Fitting a helical minibinder to an actinomycete rhomboid-family protein

A surface that mixes nonpolar side chains with charges and exposed loop backbone poses a double problem: a binder must cover the greasy parts while replacing the water it strips from the polar ones. The target here, an integral membrane protein of the rhomboid family from Actinomycetes, presented such a surface. The sequence used may be only one domain of it.

Target: METQHSDAITRRGTDHAIVYWRPGCPYCEHLLSGLDADDARISLVNIWTDPEAAAFVRSLQDGNELVPTVVVGERVLTAPDGPEVLAALG

Starting 75-residue minibinder: SKKYKKIRKKLRKRFKKVIKYFEKKISPKQVKQFKAFLEKMLNKLTDEELLKFYKKLQKEKAMKKFIKEQFGLDR

Predicted starting complex, target first:
């Protein structure tokens, strides 16, 4: 479900994946092709239209706007693929 | 295949060169993280995805733009 960072973060938990992405990122396209866009356990947050999301990603990635970055509870997954995200949701 | 192994090799070479161009503008931690990300991306993209990506980055200007966007250097 596409949403803003401010909404996605209220759902943060071990049973929810927040996927930070941007248009034109080849590995973001790779990740998203392995996920169901309608999965209620998944929030999609476009950092190019959400400055707070971009800042959050930079805080997790040593100042880089590294996407895709996926948060599941306290876990930060750097450039995961679809199966890795689904496994984290466990 | 040997074709896509060559494409990965060419991209690694070009990324190394462009990262060196930007090294003075970003922290050593950012450089290390970017290098790790690029290796993961090149290893995990399918051959089809890799070819599309390679075609988009034929020109040095496009490669520099990709790097700037990935690091957030244009903001």

All structures and binding effects described here were predicted by computation, and none was measured. Each variant was made from the best design so far and compared with it, and only improvements were carried forward.

1. K44L, in binder helix 2, compromised predicted affinity. Leucine still lay against target Tyr27 but could not replace the lysine's salt bridge to target Asp81, and binder Leu45 and Phe66 lost contact with target Pro26. The position apparently needed a charge as well as a hydrocarbon stem.

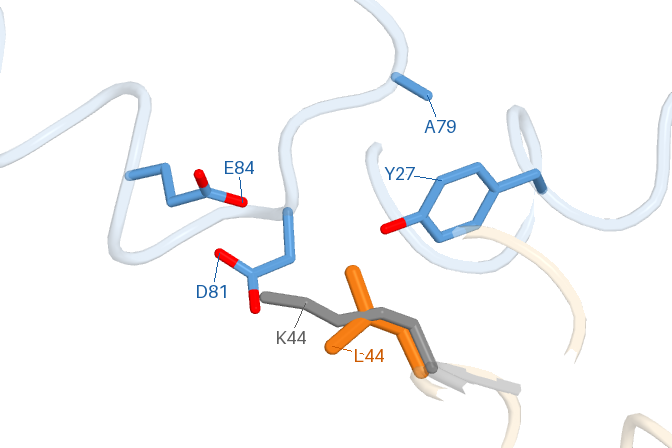
K44L with the old side chain in gray, the new one in orange, and target Tyr27, Ala79, Asp81 and Glu84 in blue. Only one of the repeated predictions is pictured each time, with dashes for its possible hydrogen bonds; the text goes by what most predictions agree on, which may be fewer bonds.

2. With K40N in helix 2, the binder was predicted to hold the target more loosely. Lysine had hydrogen-bonded to the backbone of target Thr78 and Ala79, whereas asparagine reached only Ala79, probably because it is shorter. The salt bridge between binder Lys44 and target Asp81 also disappeared.

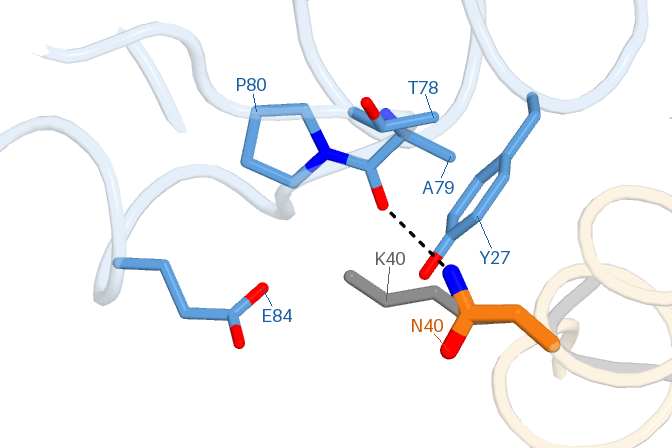
K40N beside target Thr78, Ala79 and Glu84.

3. The modelled interaction between the target and the F66W variant, altered in helix 4, was essentially unaffected. Phenylalanine had rested on target Pro26, while the larger indole only grazed Arg22, Gly24 and Pro26. Contacts gained and lost elsewhere may have balanced out, and phenylalanine stayed.

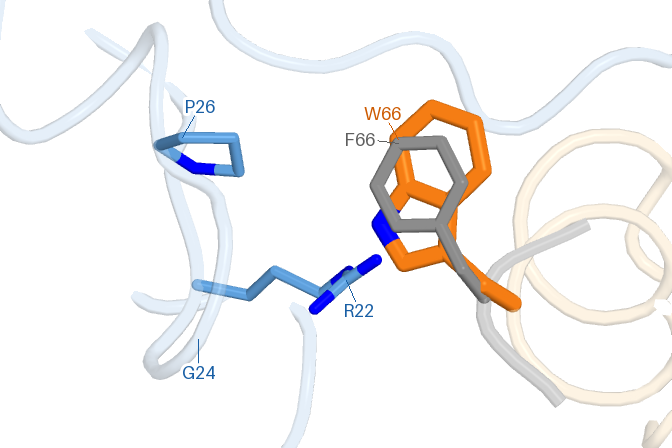
F66W beside target Arg22, Gly24 and Pro26.

4. F53L, in helix 3, improved predicted affinity and gave the new best design so far. Leucine touched target Pro26 more lightly than phenylalanine had, so local packing did not explain the gain. The smaller residue may have let the binder resettle: backbone hydrogen bonds formed between binder Lys44 and target His30 and between binder Gly72 and target Arg58, although some other contacts lapsed.

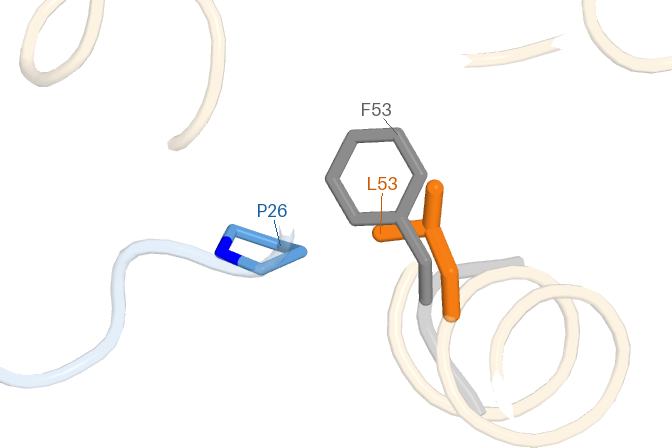
F53L beside target Pro26.

5. Once F34I was introduced into helix 2, the binder was expected to bind about as before. Phenylalanine had made no lasting contact with the target, and isoleucine merely brushed its Asn64. The mutation was not kept.

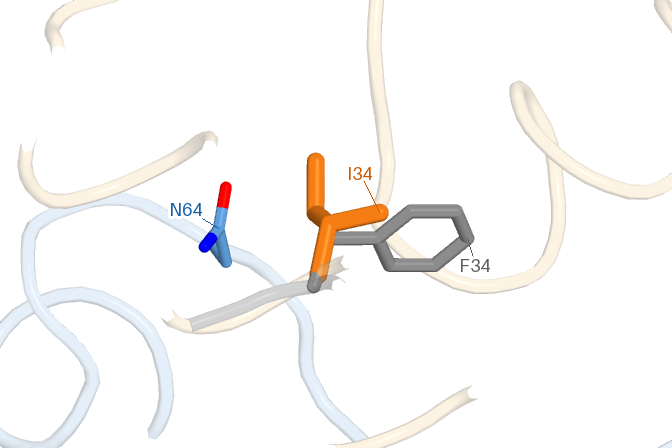
F34I beside target Asn64.

6. When F66W was tried on the design carrying Leu53, the computed interaction suffered. Tryptophan lay against target Pro26 as phenylalanine had, but binder Glu69 lost its packing against target Trp48. The bulkier ring may have disturbed its neighbors in this background.

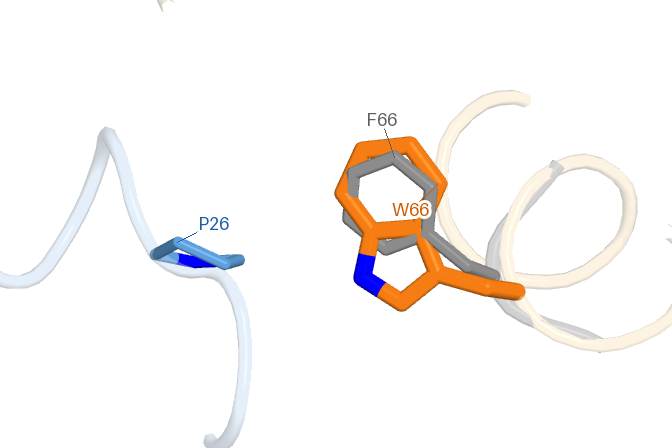
F66W beside target Pro26.

7. For R75H, at the binder's C-terminus, predicted affinity fell. Arginine had formed a salt bridge with target Glu65 despite lying near the positive target Arg58. Histidine, largely neutral, avoided that repulsion and hydrogen-bonded to Glu65, but the ion pair seemed to have been worth more.

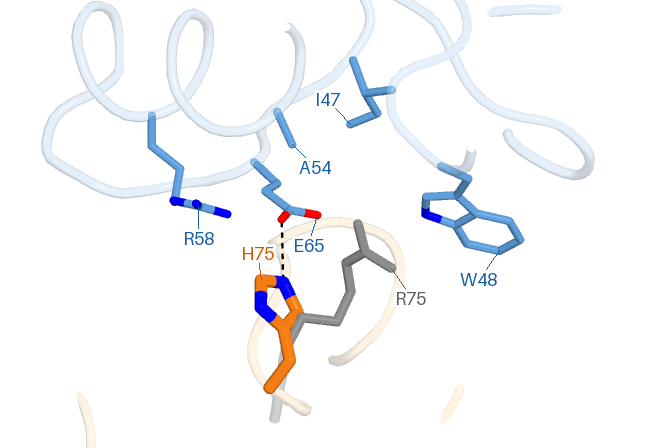
R75H beside target Trp48, Arg58 and Glu65.

8. With Q33V in helix 2, the modelled binder bound more loosely. Glutamine had hydrogen-bonded to target Gln61 and Asn64 while leaning on Leu66. Valine, short and without polar side-chain atoms, only skimmed this target loop, which plausibly accounted for the loss.

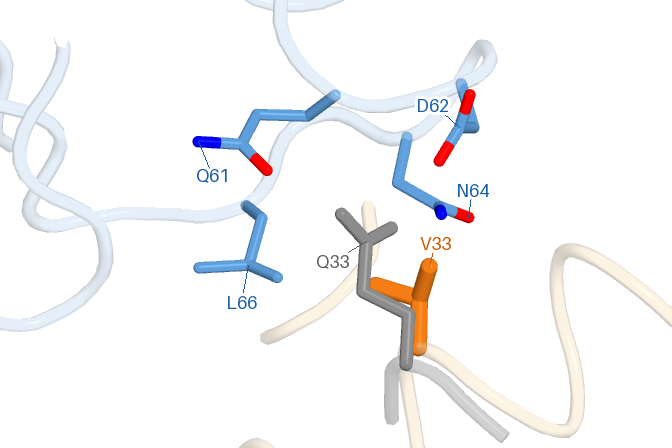
Q33V beside target Gln61, Asp62, Asn64 and Leu66.

9. The predicted interaction of the L45V variant, changed in the loop after helix 2, weakened. Valine kept leucine's contact with target His30 and added Tyr27, and further contacts appeared elsewhere. The contacts therefore did not explain the result.

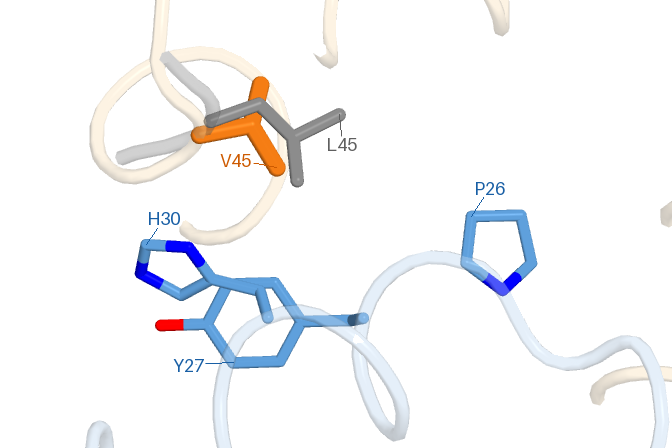
L45V beside target Pro26, Tyr27 and His30.

10. Q33R, in helix 2, compromised computed affinity. Arginine kept the hydrogen bond to target Gln61 and gained a salt bridge to Asp62, but gave up Asn64 and Leu66. Binder Gln30 and Lys40 also lost hydrogen bonds, to target Asn64 and Thr78 respectively. Together with Q33V, this suggested that glutamine's fit within the polar network mattered more than an added charge.

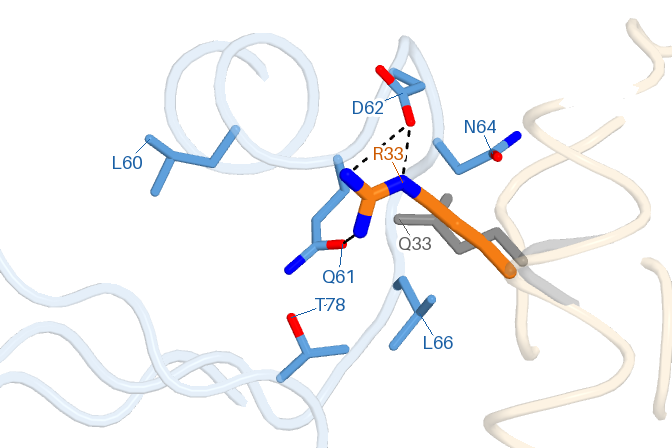
Q33R beside target Gln61, Asp62, Asn64 and Leu66.

11. With N43E in helix 2, the binder was predicted to bind much as before. Neither the amide nor the carboxylate engaged the target steadily, so the new charge presumably had little to act on. Asparagine was retained.

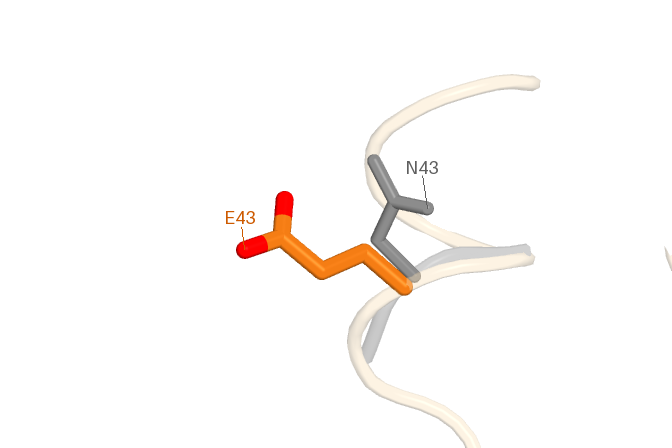
N43E, with no target residue near enough to be drawn.

12. For the F37E variant, also in helix 2, the modelled interaction suffered severely. Phenylalanine had nestled among target Tyr27, Leu66 and Ala79, but with glutamate the binder could not be placed reliably at all. The likely cause was the cost of exchanging a ring for a charge in a nonpolar patch.

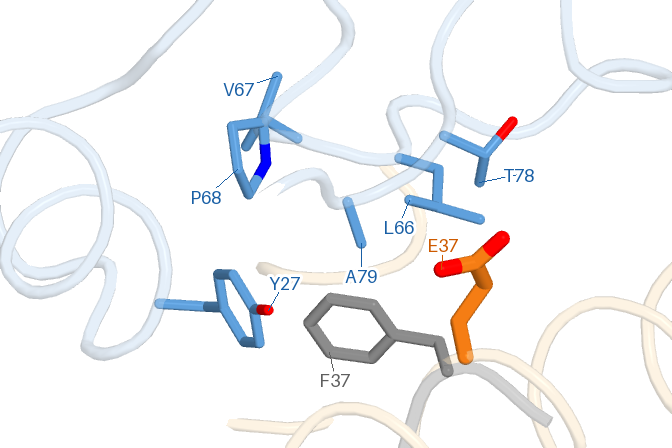
F37E overlaid on the earlier design's pose, beside target Tyr27, Leu66 and Ala79.

13. K29R, in helix 2, left predicted affinity practically unaltered. Arginine reproduced lysine's packing and salt bridge with target Asp62, suggesting that either long cation served. Lysine stayed.

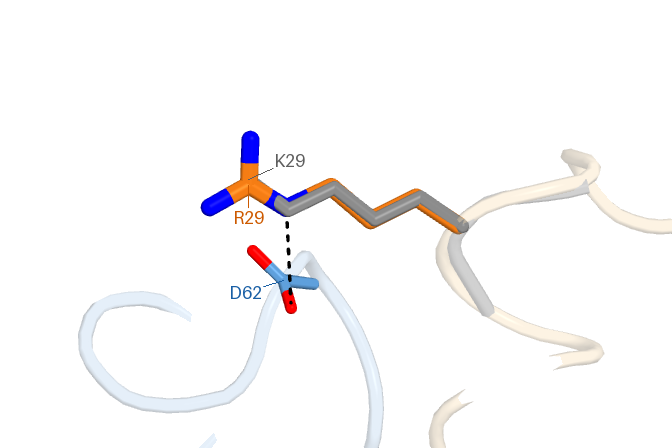
K29R beside target Asp62.

14. Once F66V was made in helix 4, the binder was expected to bind far more loosely. The ring's contact with target Pro26 vanished and valine found no stable substitute, apparently being too short to span the gap.

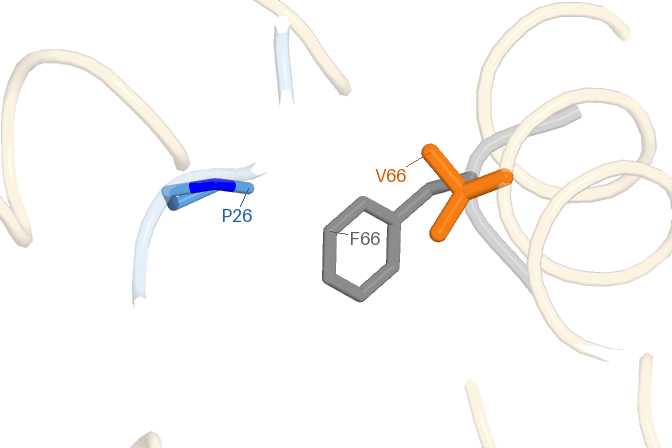
F66V beside target Pro26.

15. The computed interaction between the target and the F66Y variant suffered greatly. Tyrosine preserved the packing against target Pro26, and new contacts arose, including a hydrogen bond from binder Lys56 to the backbone of target Gly24. These did not explain the loss, though removing water from the added hydroxyl may have been costly.

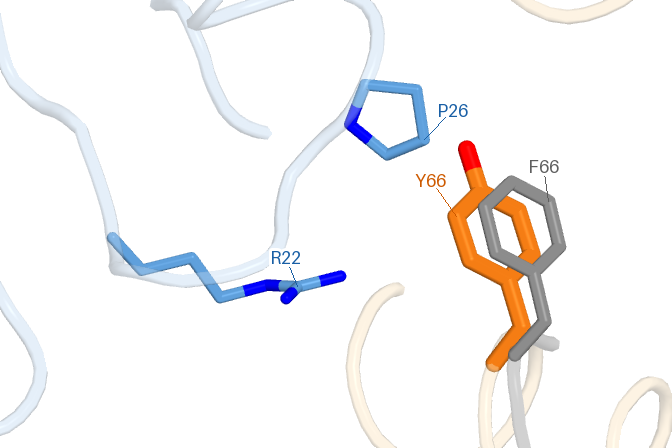
F66Y beside target Arg22 and Pro26.

16. Q70H, in helix 4, improved predicted affinity and was kept. Glutamine had hydrogen-bonded to the backbone of target Val67. Histidine instead lay against target Asn64 and Leu66, and its backbone bonded to that of Glu65. Binder Gln30 and Gln33 also gained contacts with target Asn64 and Gln61 respectively, suggesting that the flat, polar ring helped seat the binder along this loop.

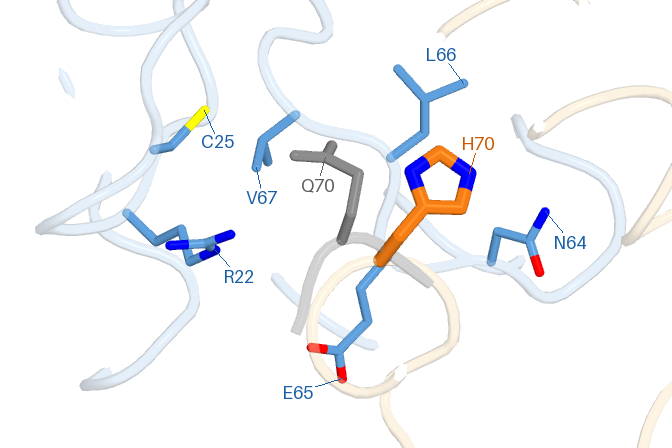
Q70H beside target Asn64, Glu65, Leu66 and Val67.

The best design overall was F53L+Q70H. It was predicted to be far better than the starting binder, and its interface was modelled with confidence.

Final design: SKKYKKIRKKLRKRFKKVIKYFEKKISPKQVKQFKAFLEKMLNKLTDEELLKLYKKLQKEKAMKKFIKEHFGLDR

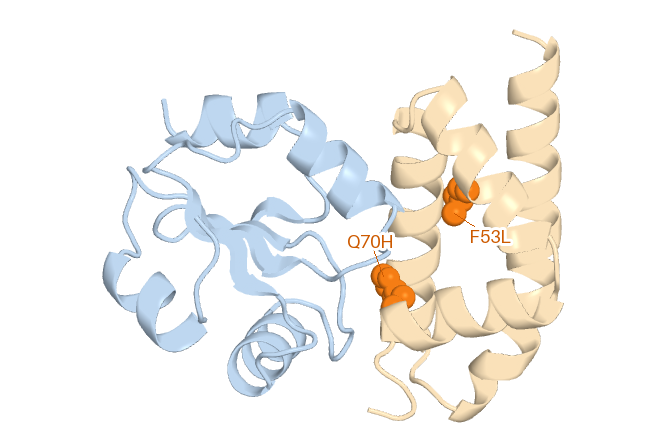
The final complex, with the target in pale blue, the binder in pale orange, and the side chains changed by F53L+Q70H as orange spheres.

The predictions favored a closely fitted nonpolar center, with binder Phe37 against target Tyr27, Leu66 and Ala79, and binder Leu45 against target His30. Target Pro26 was best served by leucine at binder position 53 and phenylalanine at 66. Along the target loop from Gln61 to Leu66, they favored glutamine's amide at binder position 33 and histidine's ring at 70. Long cations completed the interface: binder Lys40 reached the target backbone at Thr78 and Ala79 and finally paired with Glu84, while binder Lys44, Arg75 and either lysine or arginine at 29 met target Asp81, Glu65 and Asp62 respectively.

The predictions most strongly disfavored glutamate at binder position 37 and valine or tyrosine at 66, where tryptophan was neutral at best. They also went against the shorter, neutral residues tried at 40, 44 and 75, valine at 45, and valine or arginine at 33. Binder positions 34 and 43 tolerated the mutations tried there.